Antibody designs against a putative quinol monooxygenase from Alteromonadaceae

An arginine on one of the target's strands gave this site its character, offering a long, positively charged side chain as well as backbone groups open to hydrogen bonding. Hydrophobic strand residues lay along the same stretch, with a helix on one side and loops on the other. The target was a putative quinol monooxygenase from Alteromonadaceae, possibly just one domain of it, and the binder was an antibody Fv. All structures and binding outcomes described here were predicted by computation, and none was measured.

Target sequence: GRSDAFTRGGFAIMPHATAPLSLMLYVVEKEVSLKKIILSGYIDVPNDQIKLVKSALPKHIELTQQENGCLTFKVTQRTNEPNIFDVYEEFVDKEAFEKHQKRVSNSDWGIASKNALRHYVITEV

Starting Fv: VH: QVQLQQPGAELVMPGASVKLSCKASGYTFTNSYMHWVKQRPGEGLEWIGEINTRSGRTNDNQKFKGKATLTVDKSSSTAYMQLSSLTSEDSAVYYCARAVNPGPRPYTMDYWGQGTSVTVSS VL: DIQMTQSPSSLSASLGGKVTITCKASQDFIYYFAWYQHKPGKGPRLLIHYTSKLHPGIPSRFSGSGSGRDYSFSISNLEPVDIATYYCLQSARGITFGAGTKLELK

Structure prediction before any mutation:
């Protein structure tokens, strides 16, 4: 069983088979809150916009890595297909990911990459 | 206003091929994916595949490999699907549908053509 | 590929009423889920995308929700124009439609 102590606020749930039901419910809620968001895939940038997108990329990576809840953020241009950028992102939860997407929509990166075609898979793990 | 024009009907012989067209207007054709969807009489919708209208790269439903070939003509903003070796199983309505990229959000098929009814008869 | 089990296959309801249609996925996914309305002789019409976001021009009496494997769609204040077949779509891993729900008015 789990050895967690009660948390403040009276919502603690014990994860042990002999634990009070309230403690078991707390553990269930906490485990649900730990689901990560993983995005993987690529973007296809118009050939005449590759330089613009590349120039915006370092700041985009920097700002994303500073966001609360960003666990991993990688964007890599393919060597043999310079218009293709592979994307891999991990965020601690859905809220962090959605805050990231909202910031990106109005960012310099969002503007620079507005004509890119995106092919992503997003999963919750 | 976004429009996807498809011919209304095609009557074709078994064993032949047909090339269905989907002419787009009202948006930037090359900033989109074009999807094709099949519906047999009395049945639901079935995805055939998609084409990147800029590069011509396709992603196809495995079920339709060898059956359906997707292409585009960027100069006329027209997507095409060729169906080969036609049988009665290919008698269906075929829709084109565009998907655009609204920034970081995933693509969604947001506008559809009216469909082309293909009838394969002996 | 993710399979979508849509329920019910058909539905009868009264004007002004509320209906709910569900789709259950064979695997968990998020976000890439949509609902379409399809009337004979016309192309399908996008109603809801991104699980719960109304497409522009769609009345607020249409709603969608869901997560993981369980997704639902509701129409409130039913009108005669709502007679149609409704399809769910997942596009998170491949692209798969539900089998459809035919809505009729009593």
């Amino acid at each position: 069983g789990r050895s967690d102590a009660f948390t403040r606020g009276g919502f603690a749930i014990m994860p042990h088979a002999t634990a009070p039901l309230s403690l078991m419910l707390y553990v269930v809620e906490k485990e649900v809150s730990l689901k990560k968001i993983i995005l993987s895939g690529y973007i296809d940038v118009p050939n005449d916009q590759i330089k613009l997108v590349k120039s915006a990329l370092p700041k985009h990576i920097e700002l994303t890595q500073q966001e609360n809840g960003c666990l991993t953020f990688k964007v890599t241009q393919r060597t043999n297909e310079p218009n293709i950028f592979d994307v891999y992102e991990e965020f601690v939860d859905k809220e962090a990911f959605e805050k990231h997407q909202k910031r990106v929509s109005n960012s310099d990166w969002g503007i620079a990459s507005k004509n890119a075609l995106r092919h992503y898979v997003i999963t919750e793990v | 206003q976004v429009q996807l024009q498809q011919p209304g009907a095609e009557l074709v012989m078994p064993g032949a091929s047909v090339k269905l067209s989907c002419k787009a207007s009202g948006y930037t054709f090359t900033n989109s994916y074009m999807h094709w969807v099949k519906q047999r009489p009395g049945e639901g919708l079935e995805w055939i595949g998609e084409i990147n209208t800029r590069s011509g790269r396709t992603n196809d439903n495995q079920k339709f490999k060898g059956k359906a070939t997707l292409t585009v003509d960027k100069s006329s903003s027209t997507a095409y699907m060729q169906l080969s070796s036609l049988t009665s199983e290919d008698s269906a309505v075929y829709y084109c549908a565009r998907a655009v990229n609204p920034g970081p959000r995933p693509y969604t098929m947001d506008y559809w053509g009216q469909g082309t009814s293909v009838t394969v008869s002996s | 590929d993710i399979q979508m089990t849509q329920s019910p296959s058909s539905l009868s309801a009264s004007l002004g009423g509320k209906v709910t249609i569900t789709c259950k996925a064979s695997q968990d996914f998020i976000y890439y889920f949509a609902w379409y309305q399809h009337k004979p002789g016309k192309g399908p019409r996008l109603l809801i995308h991104y699980t719960s976001k109304l497409h522009p021009g769609i009345p607020s009496r249409f709603s969608g929700s869901g997560s993981g494997r369980d997704y639902s769609f509701s129409i409130s204040n039913l009108e005669p124009v709502d007679i149609a077949t409704y399809y769910c779509l997942q596009s998170a891993r491949g692209i798969t439609f539900g089998a459809g729900t035919k809505l009729e008015l009593k």

Numbering runs sequentially along each chain and follows no antibody scheme. Binder residues carry HC for the heavy chain or LC for the light chain, and unprefixed residues belong to the target. At the start, CDR-H3 met that arginine, Arg118, along with Gln101 and Ser105. CDR-H1 and CDR-H2 covered Asp44, Pro46, Glu81, Asn115 and Leu117, while the light chain lay against Ile122, Glu124 and the helix from Lys94 to Gln101. Each design was compared with its parent, the leading design at that point.

The first design combined HC Y33K with HC N101Q and was predicted to bind worse. In CDR-H1, HC Tyr33 had rested against Leu117, whereas the lysine hydrogen-bonded to His119. In CDR-H3, the glutamine lay against Arg118 much as the asparagine had. Losing the aromatic cover over a leucine was a plausible cost, but the edits were not tested separately. Neither was kept.

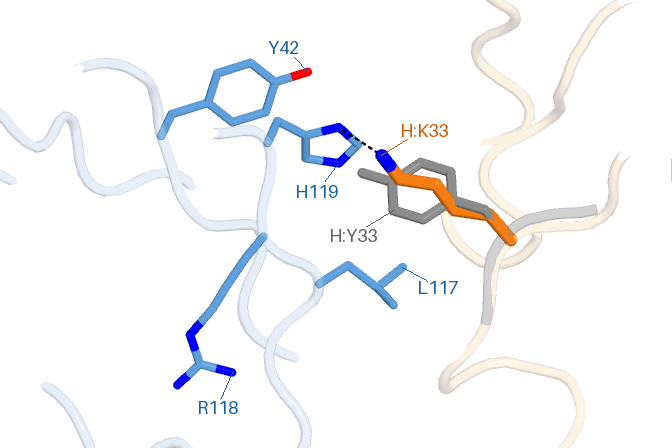
HC Y33K beside Tyr42, Leu117, Arg118 and His119, with the old side chain in gray, the new one in orange and target residues in blue. In every panel, a dashed line is a polar contact in that particular model; the text goes by what most predictions agree on, which may be fewer bonds.

HC R54I, in CDR-H2, made a far poorer predicted binder. HC Arg54 had donated hydrogen bonds to the backbone of Asp44 and Asn115 while lying against Pro46 and Leu117. Isoleucine, shorter and without a side-chain donor, only grazed Asn115. New contacts elsewhere, including a salt bridge from HC Arg57 to Asp44 and a backbone hydrogen bond from LC Ile30 to Ile122, apparently could not compensate. The arginine stayed.

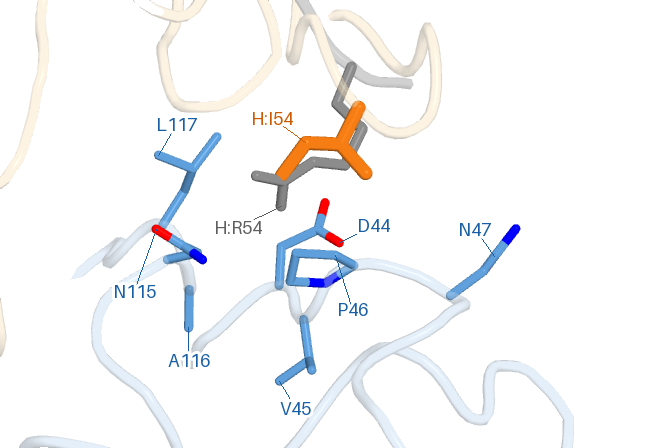
HC R54I with Asp44, Pro46, Asn115 and Leu117.

LC Y31L, in CDR-L1, was expected to hurt binding. The tyrosine had bridged helix and strand, touching Lys94, Phe97, Glu98 and Ile122 and hydrogen-bonding to Glu98. Leucine kept Ile122 and found Ile37 but lost the helix, which suggested that hydrophobic character alone could not replace the reach of the ring and its hydroxyl. The edit was dropped.

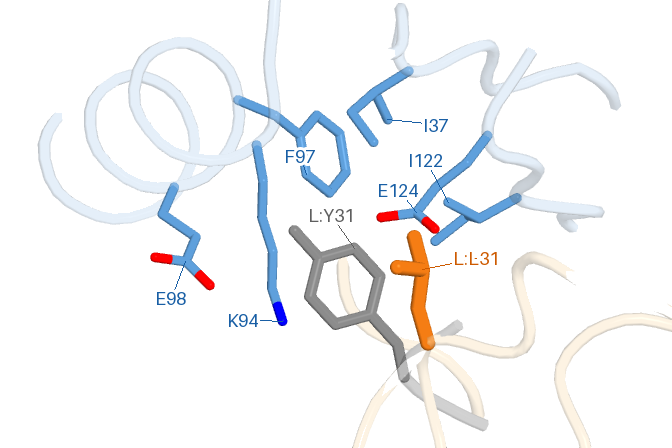
LC Y31L among Ile37, Lys94, Phe97, Glu98 and Ile122.

The neighbouring edit LC Y32K gave a better predicted binder. LC Tyr32 had leaned on Ile122, while the lysine hydrogen-bonded to the backbone of Tyr120. A flexible side chain ending in an amino group is well suited to reaching an exposed strand carbonyl, which may explain the gain. HC Asn101 also added a backbone hydrogen bond to Arg118, and the salt bridge between HC Arg57 and Glu81 disappeared. This design became the parent.

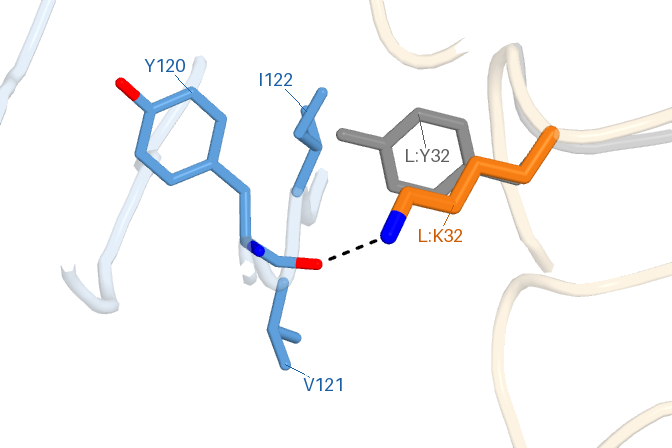
LC Y32K next to Tyr120, Val121 and Ile122.

With HC R54M, the Fv was predicted to bind far worse. In this parent, HC Arg54 formed a salt bridge with Asp44 on top of its backbone hydrogen bonds and its contacts with Pro46 and Leu117. The methionine design could not be placed reliably on the target, so its contacts could not be read. Methionine is long and flexible too, so the missing feature was probably arginine's charged, hydrogen-bonding tip. The parent was retained.

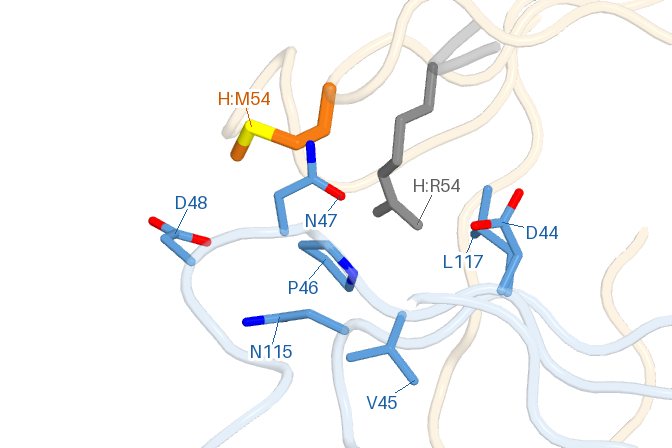
HC R54M in the region of Asp44, Pro46, Asn115 and Leu117.

Together, HC N52Y and HC R105K were predicted to be very damaging. In CDR-H2, HC Asn52 had hydrogen-bonded to Asp44, and the bulkier tyrosine gave that up for a glancing contact with Leu117. In CDR-H3, the lysine sat more closely against Gln101 than the arginine had. The HC Arg57 salt bridge to Glu81 returned, but HC Asn101 lost its backbone hydrogen bond to Arg118. The lost bond to Asp44 seemed the likelier cause, though the pairing left this unproven. Both edits were discarded.

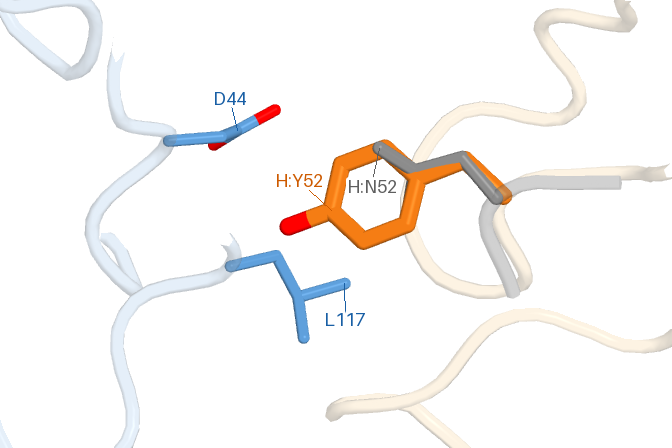
HC N52Y near Asp44 and Leu117.

HC N101R yielded a poorer predicted binder. The asparagine had nestled against Arg118 and hydrogen-bonded with it, partly through backbone groups. The new arginine hardly reached Arg118 at all. A long, positive side chain probably fitted badly so near another arginine, and it was not carried forward.

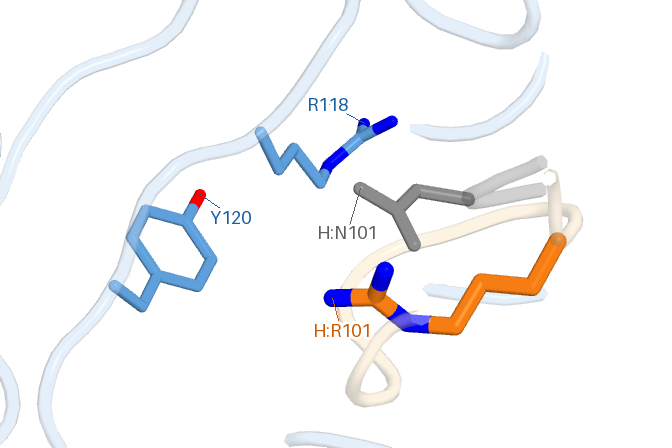
HC N101R with Arg118 and Tyr120.

HC R54Y was expected to hurt binding severely. The tyrosine touched Pro46, Gln49 and Asn115 and hydrogen-bonded to Asp48 and Gln49, but it reproduced neither the arginine's backbone bonds nor its salt bridge. The Fv settled in a different position, where HC Asn31 left Asn115 and HC Asn52 traded Asp44 for the Asn115 backbone. Even with HC Tyr33 now bonding to the Ala116 backbone, the new arrangement seemed a poor substitute for one anchored by arginine. The parent stood.

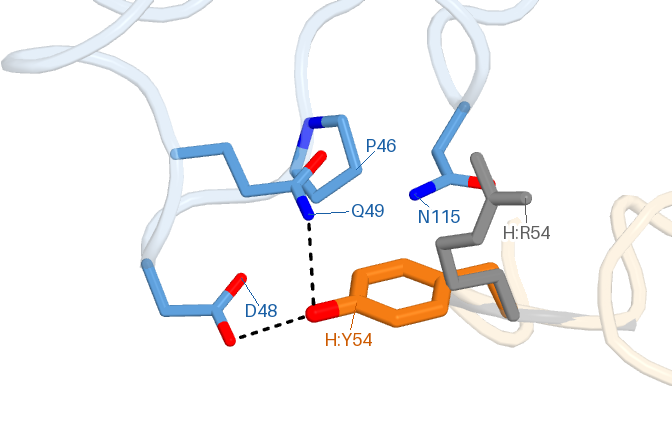
HC R54Y with Pro46, Asp48, Gln49 and Asn115, the old binder being overlaid on the new pose.

HC R105L was predicted to be tolerated, leaving binding about the same. The arginine had only brushed Gln101, whereas leucine settled against Phe97, Gln101 and Tyr120, a largely aromatic patch that suits a nonpolar side chain. Meanwhile LC Tyr50 lost its hydrogen bond to Gln101. Gain and loss may have cancelled, and the edit was not adopted.

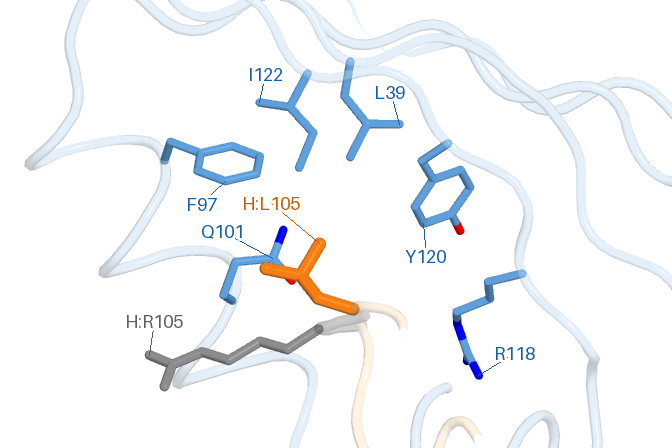
HC R105L facing Phe97, Gln101 and Tyr120.

LC I30R, in CDR-L1, was predicted to bind much worse than the parent. The isoleucine had lain against Ile122 and Glu124. Arginine formed a salt bridge with Glu124, but it left Ile122 and brought a positive charge close to Lys94. Repulsion and the lost hydrophobic contact probably outweighed the new ion pair, so isoleucine remained.

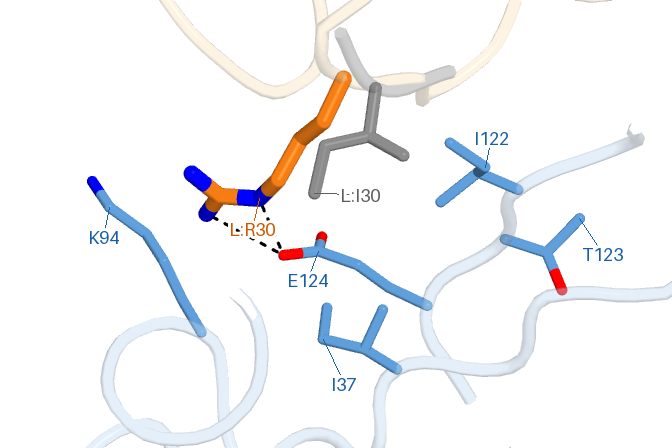
LC I30R near Lys94, Ile122 and Glu124.

HC S55M, in CDR-H2, was expected neither to help nor to hurt. The serine had scarcely met Asp44, and the longer methionine lay against both Asp44 and Ile84. Elsewhere, hydrogen bonds from the HC Asn101 backbone to Arg118 and from LC Tyr50 to Gln101 vanished, HC Pro104 left Val104, and HC Arg57 came near the like charge of Arg78. These changes may have offset the added packing. The parent was unchanged.

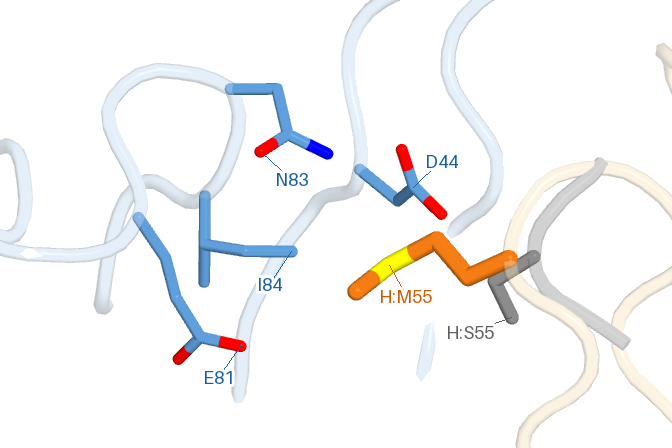
HC S55M with Asp44, Glu81, Asn83 and Ile84.

LC Y50W, in CDR-L2, was predicted to be advantageous. The tyrosine had hydrogen-bonded to Gln101, while tryptophan laid its larger ring against Ile122, and HC Arg57 regained its salt bridge with Glu81. Covering the hydrophobic isoleucine, which LC Tyr32 had once touched, was plausibly worth more than the bond to glutamine. The new parent carried both LC Y32K and LC Y50W.

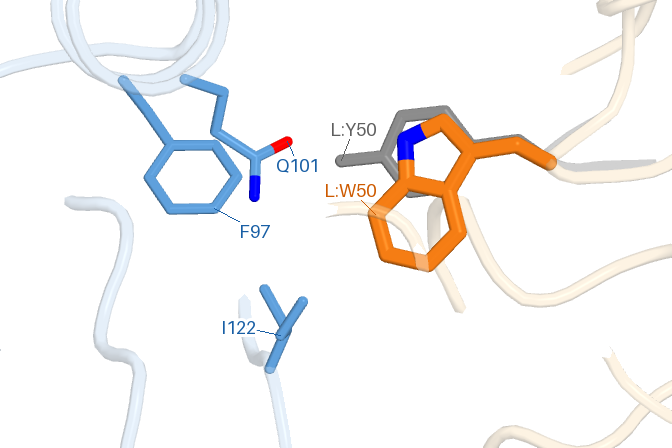
LC Y50W beside Phe97, Gln101 and Ile122.

HC G103I, in CDR-H3, left predicted binding essentially unchanged. The glycine had made a backbone hydrogen bond to Arg118, which isoleucine replaced with side-chain contacts to Val104, Ser105 and Arg118. HC Asn101 gained a bond to the Arg118 backbone but left Leu117, HC Pro104 left Ser105, and LC Tyr31 picked up Lys94. The loop appeared to have room for a larger residue without profiting from it, and glycine was kept.

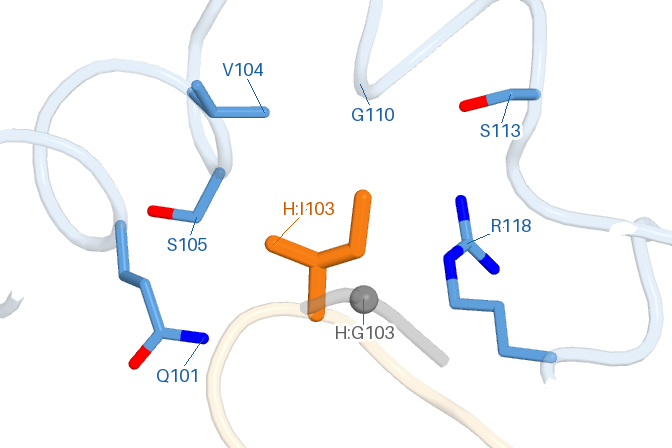
HC G103I with Val104, Ser105 and Arg118.

Pairing HC N101S with HC Y107E, both in CDR-H3, produced a better predicted binder. HC Asn101 had lain against Leu117 and Arg118, whereas the serine only skimmed Arg118. HC Tyr107 had made no consistent contact, but the glutamate touched Leu117, hydrogen-bonded to the Arg118 backbone and formed a salt bridge with its side chain. HC Tyr33 also gained a bond to that backbone, while HC Pro104 lost its backbone bond to Gln101. The small serine may have made room for a complementary charge, though neither edit was tested alone. Both passed into the parent.

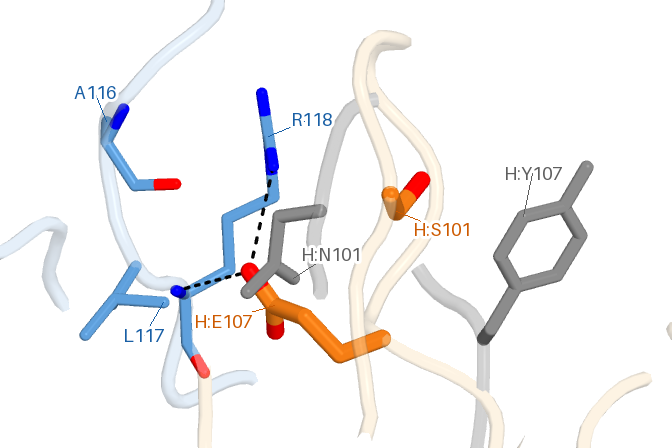
HC N101S and HC Y107E next to Ala116, Leu117 and Arg118.

HC S101D was predicted to bind worse. Where serine had made only faint contact, the aspartate residue formed a backbone hydrogen bond to Arg118. However, HC Glu107 lost both its salt bridge with Arg118 and its contact with Leu117. The added carboxylate may have repelled the glutamate without forming a salt bridge of its own. Serine stayed.

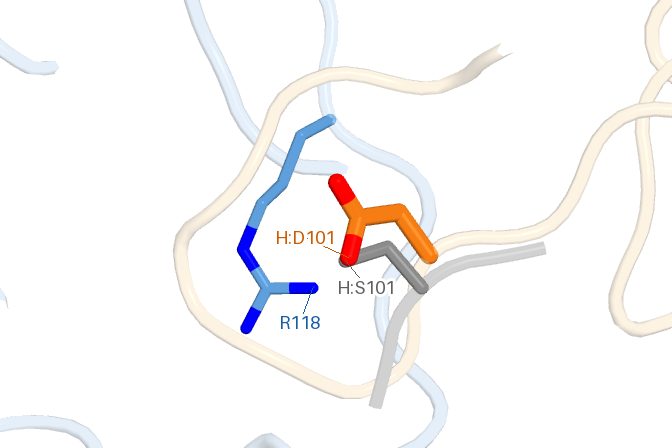
HC S101D beside Arg118.

LC Y31T gave a much poorer predicted binder. Of the tyrosine's contacts with Phe97, Glu98 and Ile122, threonine retained only Phe97, and the hydrogen bond to Glu98 was gone. The Fv moved on the target, and LC Lys32 lost the Tyr120 backbone. New contacts, including a backbone hydrogen bond between LC Ala92 and Ile122, did not rescue it. Like leucine, threonine seemed too short to span helix and strand, and the edit was rejected.

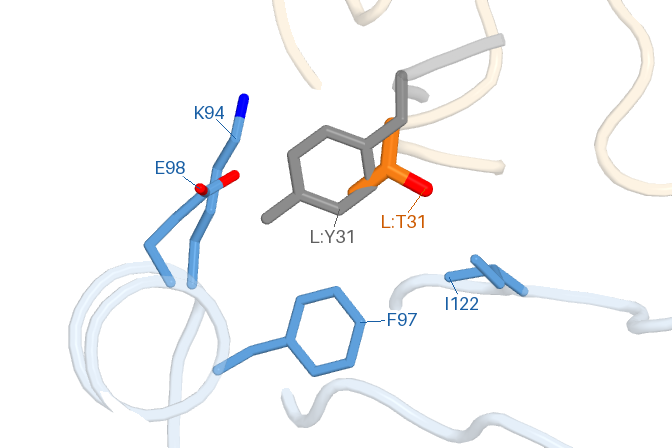
LC Y31T with Lys94, Phe97, Glu98 and Ile122.

The best design overall therefore carried HC N101S, HC Y107E, LC Y32K and LC Y50W. It was predicted to bind far better than the starting Fv, with a confidently modelled interface.

Final Fv: VH: QVQLQQPGAELVMPGASVKLSCKASGYTFTNSYMHWVKQRPGEGLEWIGEINTRSGRTNDNQKFKGKATLTVDKSSSTAYMQLSSLTSEDSAVYYCARAVSPGPRPETMDYWGQGTSVTVSS VL: DIQMTQSPSSLSASLGGKVTITCKASQDFIYKFAWYQHKPGKGPRLLIHWTSKLHPGIPSRFSGSGSGRDYSFSISNLEPVDIATYYCLQSARGITFGAGTKLELK

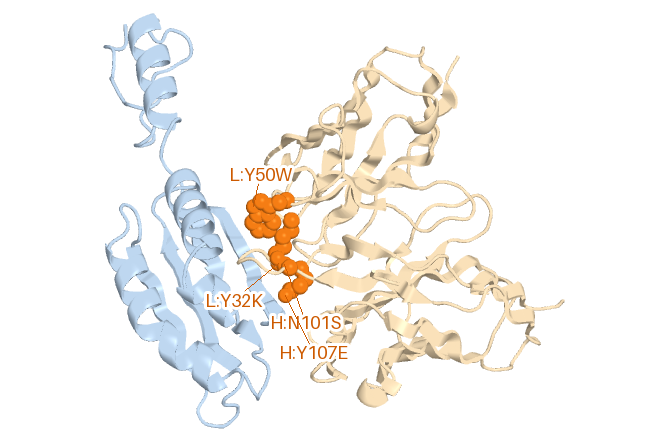
The whole final complex, with the target in pale blue, the binder in pale orange and side chains that differ from the start as orange spheres.

For this target, the predictions favored a binder that followed the strand from Leu117 to Ile122 and held on at both ends. At the heavy-chain end, they favored arginine at HC 54, able to pair with Asp44 and donate hydrogen bonds to the nearby backbone. HC Asn52 and HC Tyr33 also looked worth keeping, though each was changed only alongside another edit. Arg118 was best served by glutamate at HC 107 together with a small, neutral serine at HC 101. At the light-chain end, the predictions favored hydrophobic cover for Ile122 from LC Ile30 and LC Trp50, tyrosine at LC 31 to reach Phe97 and Glu98, and lysine at LC 32 for the Tyr120 backbone.

They disfavored uncharged replacements at HC 54, smaller side chains at LC 31, a positive charge at LC 30 near Lys94, and either arginine or, alongside HC Glu107, aspartate at HC 101. Extra hydrophobic contact at HC 55, HC 103 or HC 105 was tolerated but brought no predicted gain.